User: The target is the co-chaperone DjlA N-terminal domain-containing protein from Thalassospira.

Target sequence: MSLWNRIKDFATEARATVVTDYKKFANRDFMIANAAAAALVACADGTVSPEEKTAIIRRMETSDELKVFKASEIIGHFNEYVQKITDDNIFGRLQVLEQVGKIAGNEQQCMALVRFVIILGTADGNFDDNEKKAVKDMCVQMKIDPSLFDL

Starting minibinder: SEERRREREEEEEIEEMFREVVKIMRWFGLVFGFITYARGIIDIMREHPYDDPRYRRFARMLIRYLLREARRRGYGDSEVYRELEDLLRELSQ

All structures and effects on binding here are a prediction model's estimates, not measurements.

What does the binder mutation F32T do in the first trial?

Expert: Predicted affinity decreases sharply. F32, in the binder's first helix, rests against the target's A14, V18 and R115, whereas threonine only grazes A14. A short, polar side chain probably cannot cover this surface, and a new contact between binder W27 and target T122 does not compensate.

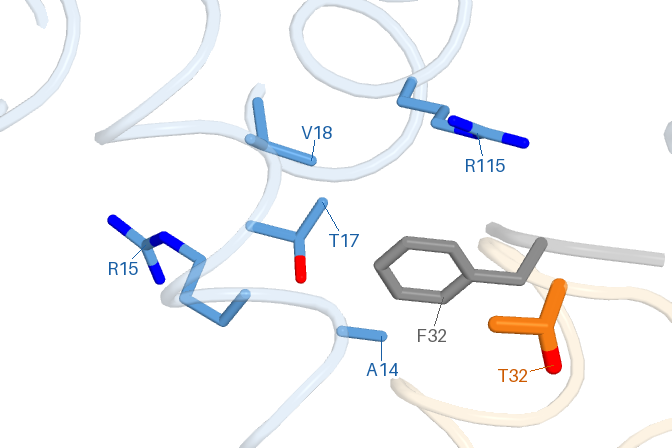
F32T near target A14, V18 and R115, with the old side chain gray, the new one orange and target residues blue. In every panel, a dashed line is a polar contact in that particular model; a bond that most other predictions lack is treated as absent in the text.

User: What about F32L?

Expert: Predicted binding is weaker. Leucine keeps target A14 but loses V18 and R115, and binder F28 and I44 lose target A14 and I7, respectively. Hydrophobicity alone seems insufficient without the ring's reach.

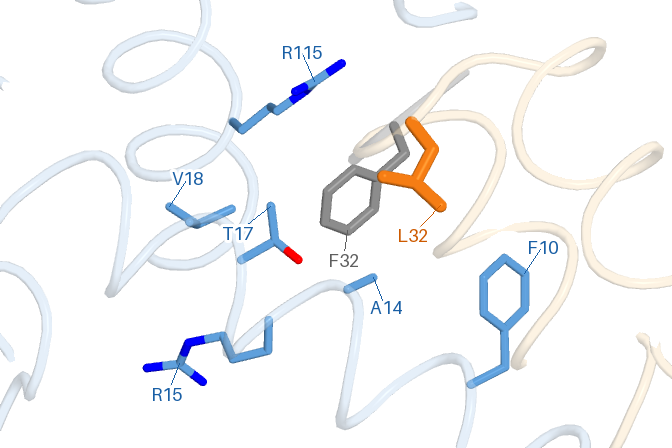
F32L beside target A14, V18 and R115.

User: How does I24A fare?

Expert: It reduces predicted binding. I24, also in the first helix, leans on target K8, while alanine makes no lasting contact. Lysine has a long hydrocarbon stem, which isoleucine can cover and a lone methyl group probably cannot.

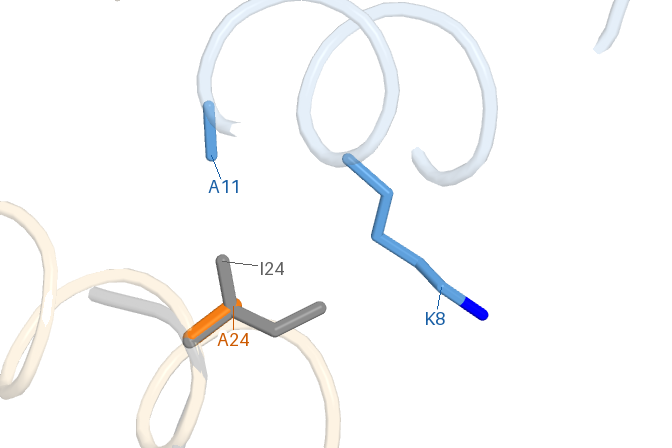
I24A with target K8 and A11.

User: And F32Y?

Expert: Predicted affinity decreases. Tyrosine retains target A14 and R115 and adds a hydrogen bond to the A14 backbone, but loses V18. The bond may not repay the cost of fitting a hydroxyl into a largely nonpolar spot.

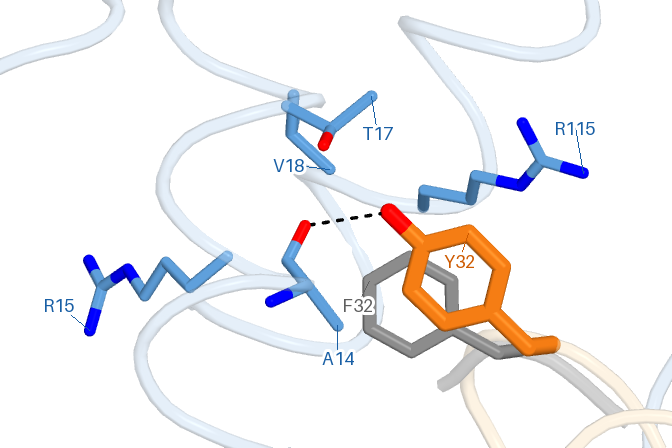
F32Y alongside target A14, V18 and R115.

User: What happens with F32K?

Expert: Predicted binding is much weaker. The binder has no reliable placement on the target, so its contacts cannot be read. Plausibly, a positive charge is a poor replacement for a ring lying against the target's nonpolar A14 and V18 and positive R115.

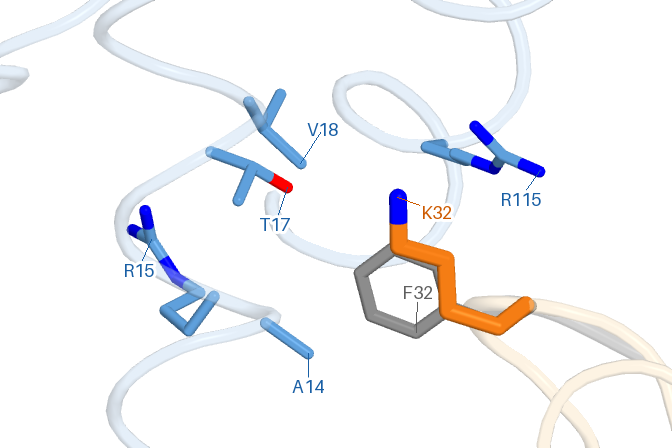
F32K laid onto the earlier design's pose, near target A14, V18 and R115.

User: What about F32M+G33E+H48T?

Expert: Together they reduce predicted binding. M32 only brushes target A14. In the adjoining binder loop, E33 loses glycine's light touch on target L148, F149 and D150, while T48, in another loop, keeps target L3 but not S2. No single mutation can be blamed, and the starting design remains the parent.

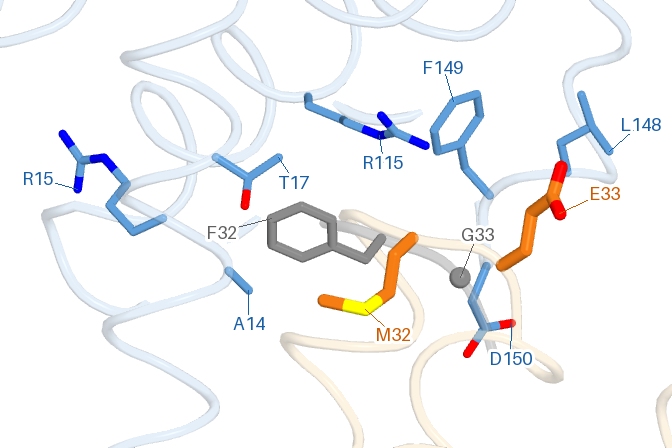
F32M and G33E with target A14, R115, L148, F149 and D150.

User: What does V31M do?

Expert: Predicted affinity increases. Like valine, methionine at this first-helix position lies against target R115, I118 and I119, and there is now also a backbone hydrogen bond to R115. Its longer, flexible side chain may let the helix settle more comfortably, even though binder F32 loses target V18. V31M is carried forward.

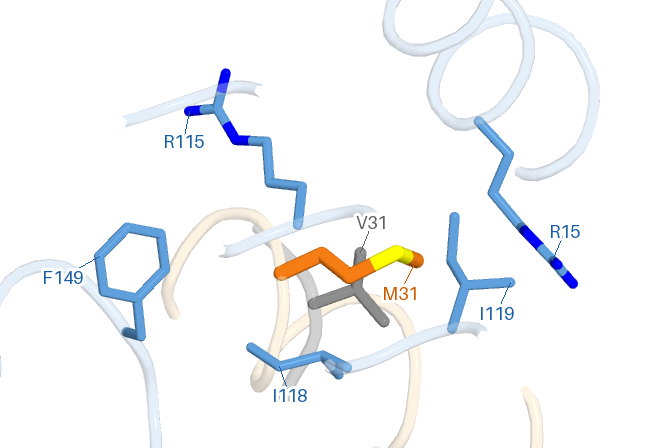
V31M among target R115, I118 and I119.

User: How does W27E+F28W+R73H compare with this parent?

Expert: Predicted binding is greatly reduced, and no dependable bound arrangement emerges. In the parent, W27 touches target T122, F28 covers target F10, A11 and A14, and R73 in the third helix forms a salt bridge with target D150. Added charge at 27, crowding at 28 or losing the salt bridge could each contribute.

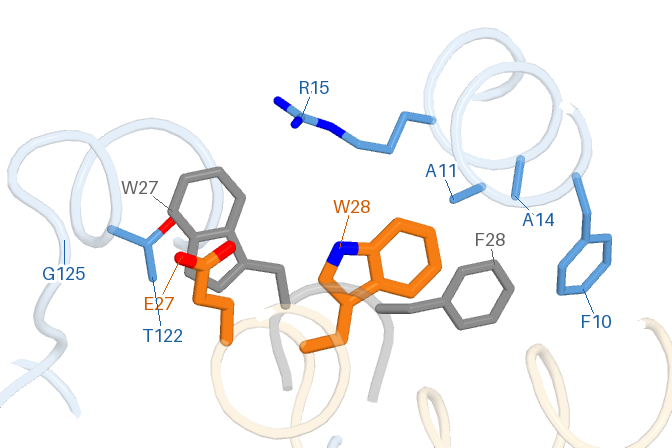
F28W and W27E laid onto the parent's pose, near target F10, A11, A14 and T122.

User: And F32L, now alongside M31?

Expert: Predicted affinity decreases steeply. Leucine holds target R115 but loses A14, and the backbone hydrogen bond from binder G29 to target D150 disappears. Gains elsewhere, including a salt bridge from binder E20 to target K8, do not make up for it. In both backgrounds, leucine seems unable to span A14 and R115 as phenylalanine does.

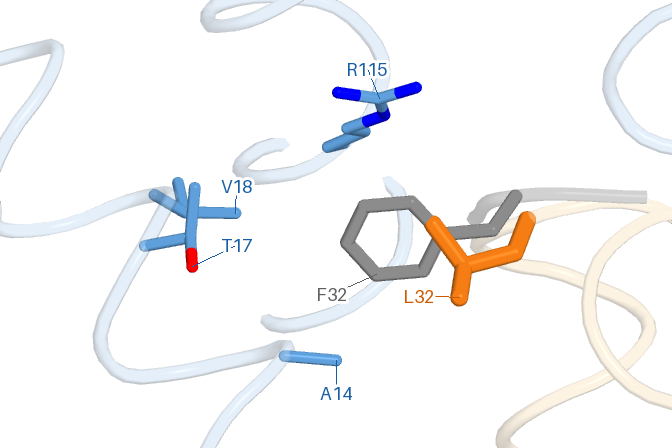
F32L near target A14, T17, V18 and R115.

User: What comes of G29N?

Expert: Predicted binding is essentially unchanged. G29, late in the first helix, makes a backbone-to-backbone hydrogen bond with target D150, whereas asparagine simply rests against that residue. One contact may roughly offset the other. The mutation is not kept.

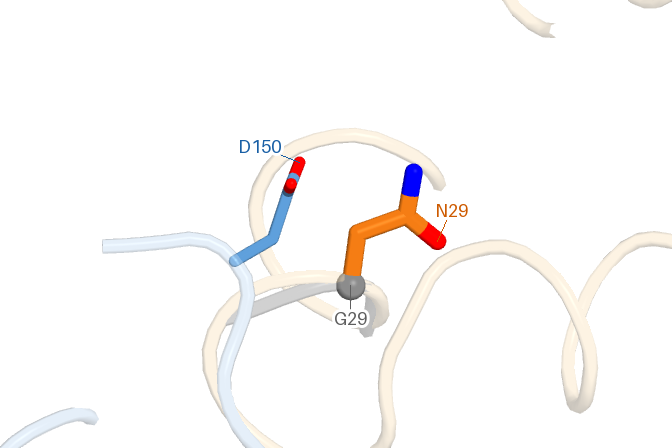
G29N beside target D150.

User: What about V21A+F28L+Y55D?

Expert: Predicted binding is much stronger. In the first helix, A21 keeps target W4 but releases I7, and L28 keeps target F10 and A11 but releases A14. In the third, Y55 touches only target S2, while D55 also reaches L3 and hydrogen-bonds to its backbone. Aspartate suits the start of a helix, where backbone NH groups are exposed, and target L3 sits at such a spot.

Binder W27 and F34 also gain hydrogen bonds to target T122 and D150, respectively. Smaller side chains may allow better seating, though this trial cannot apportion the credit. All three mutations enter the parent.

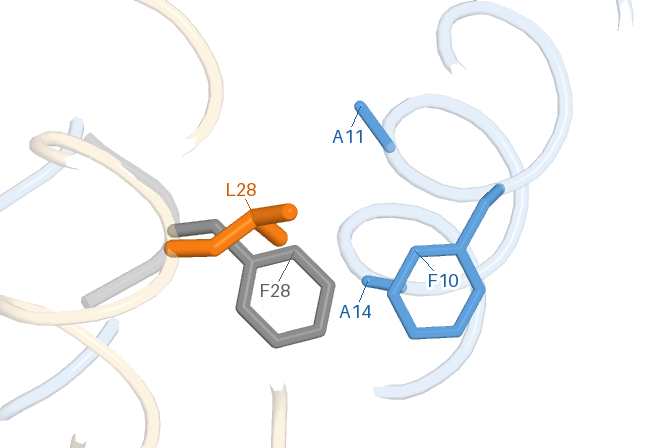
F28L with target F10, A11 and A14.

User: What is the effect of E69Q?

Expert: Predicted affinity stays about level. Neither glutamate nor glutamine at this third-helix position keeps contact with the target, so the charge appears to matter little. The parent is retained.

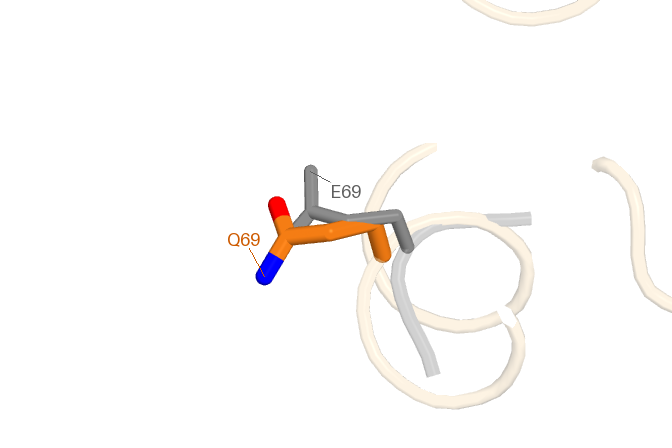
E69Q, with no target residue close enough to draw.

User: And W27V?

Expert: It improves predicted binding. Tryptophan touches target R15, I119 and T122 and hydrogen-bonds to T122, while valine merely touches T122, so local contacts do not explain the gain. Elsewhere, binder G33 gains a backbone hydrogen bond with target L148, and binder I44 regains target I7. Removing bulk may help other parts fit. V27 is carried forward.

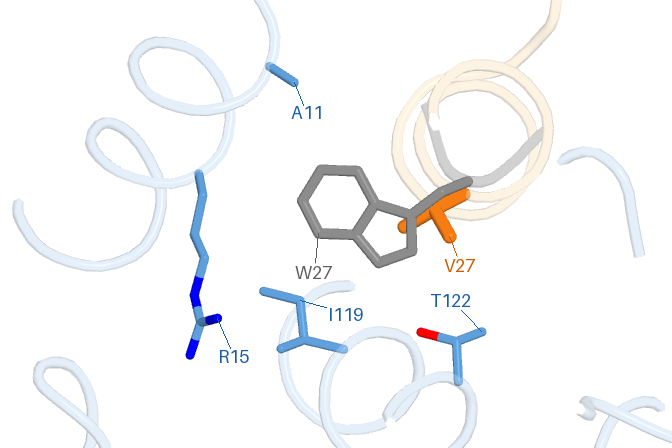
W27V near target R15, I119 and T122.

User: How does F58Y fare?

Expert: There is a large decrease in predicted affinity. Either ring, in the binder's third helix, sits against target L3 and W4, but with tyrosine, binder I44 and L62 lose target I7 and binder D55 loses target S2. Accommodating the hydroxyl probably disturbs this hydrophobic cluster.

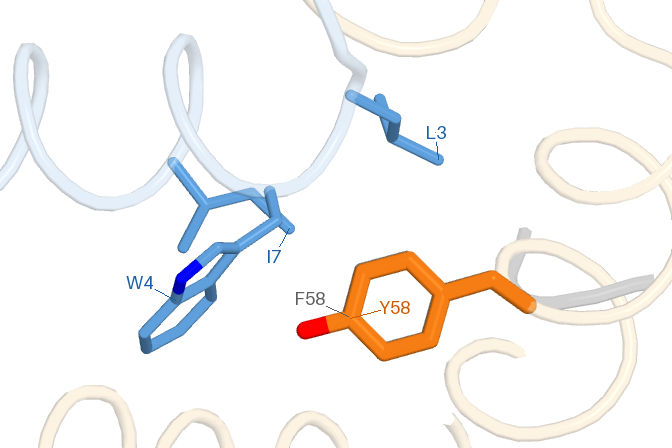
F58Y with target L3, W4 and I7.

User: What does E15I+M17E+R57L do?

Expert: It leaves predicted binding about the same. Binder positions 15 and 57 have no persistent target contact before or after, and E17 lies against target W4 as methionine does, perhaps through its hydrocarbon stem. These mutations are not kept.

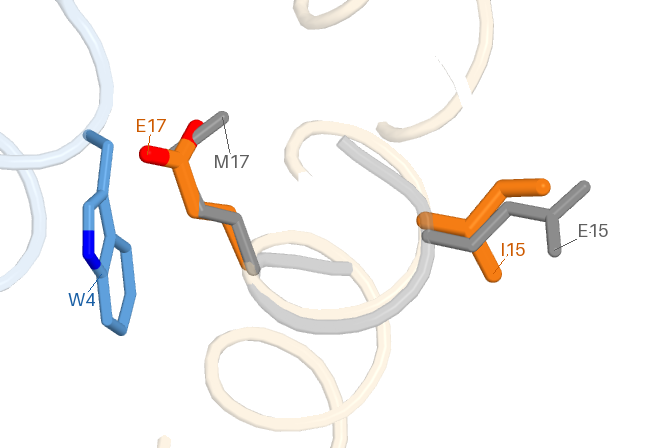
M17E and E15I, shown with target W4.

User: What about the reversal L28F?

Expert: Predicted binding becomes much weaker. Phenylalanine adds target A14 to leucine's contacts with F10 and A11. However, binder F34 loses its backbone hydrogen bond to target D150, and binder L30 and L62 lose target L151 and I7, respectively. The ring may prop the surfaces apart. This isolates a preference for leucine in the current parent and suggests that F28L helped the earlier triple mutation.

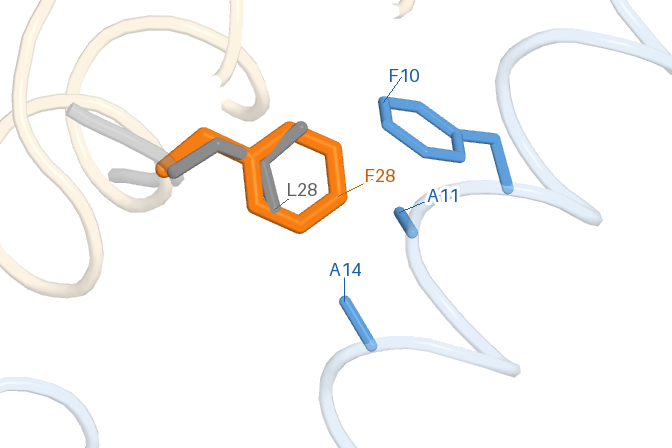
L28F against target F10, A11 and A14.

User: And L28H+M31H+F32Y?

Expert: Predicted affinity decreases greatly. H28 keeps target A11 but loses F10, and H31 trades target R115, I118 and I119 for T122. Y32 adds target V18 and a hydrogen bond to the R15 backbone, while binder G29 loses its bond to target D150. Polar histidines probably suit these hydrophobic patches poorly, but F32Y alone was also unfavorable earlier, so the blame may be shared.

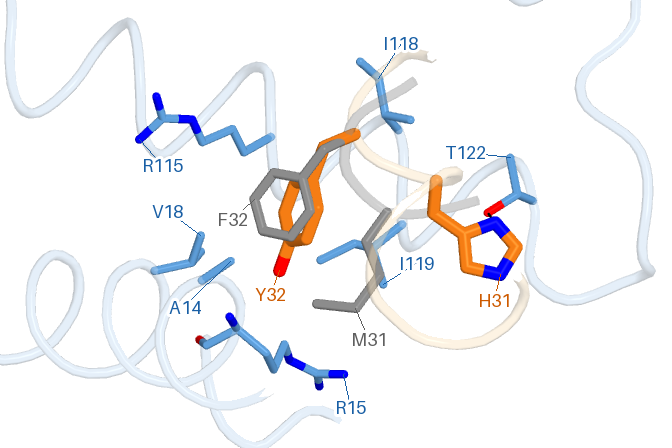
F32Y and M31H, with the parent laid onto the new pose, near target A14, R15, R115, I119 and T122.

User: What happens with E47S+R54K+E69Q?

Expert: Predicted binding is practically unchanged. These positions in the binder's second and third helices make no sustained target contact in either version. Binder I44 and L62 lose target I7 at no evident cost, so those losses alone are unlikely to explain the F58Y result. The parent stays.

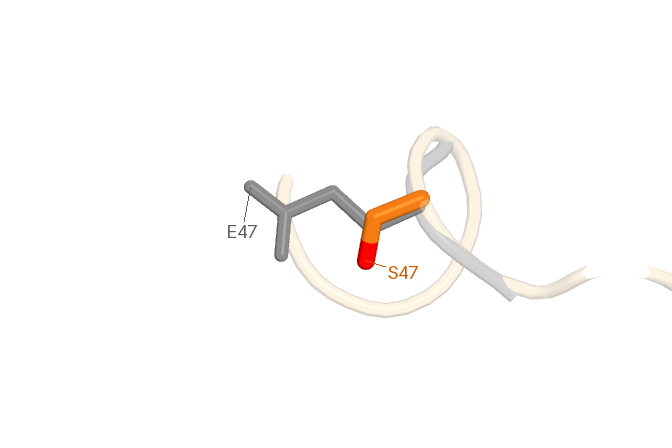
E47S, with no target residue near enough to show.

User: Which design is best overall, and what does this target want from a binder?

Expert: The best carries V21A+W27V+F28L+V31M+Y55D, and its predicted binding is much stronger than the starting design's.

Final sequence: SEERRREREEEEEIEEMFREAVKIMRVLGLMFGFITYARGIIDIMREHPYDDPRDRRFARMLIRYLLREARRRGYGDSEVYRELEDLLRELSQ

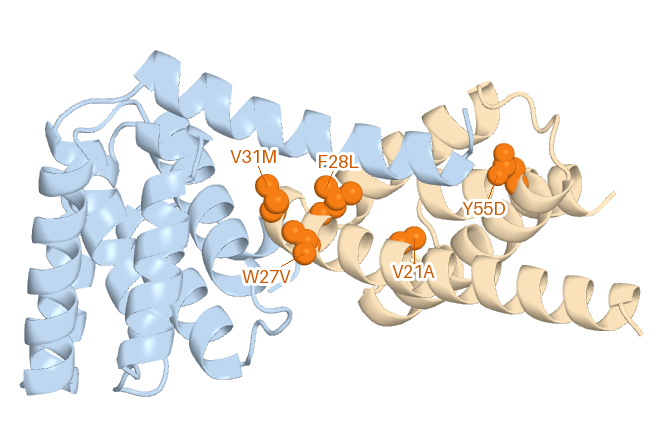
The whole final complex, with the target pale blue, the binder pale orange and side chains that differ from the start as orange spheres.

The predictions favor carefully sized hydrophobic side chains at the end of the binder's first helix: valine at 27 against target T122, leucine at 28 on target F10 and A11, methionine at 31 across target R115, I118 and I119, and phenylalanine at 32 spanning target A14 and R115. Nearby, binder L30 meets target I118, F127 and L151, the backbones of binder G29, G33 and F34 hydrogen-bond to target L148 or D150, and binder R73 pairs with D150.

Along the target's N-terminal stretch, they favor phenylalanine at binder 58 against target L3 and W4, and isoleucine over alanine at binder 24. Binder I41 and I44, never varied, cover target I7 and F10. A small residue at binder 21 and aspartate at 55 also fit, though their support comes only from a combined trial.

The predictions argue against smaller or more polar replacements for binder F32, a hydroxyl on F58, and large aromatic rings at 27 or 28. Mutations away from the interface change little, and a side chain that makes more contacts of its own can still weaken predicted binding.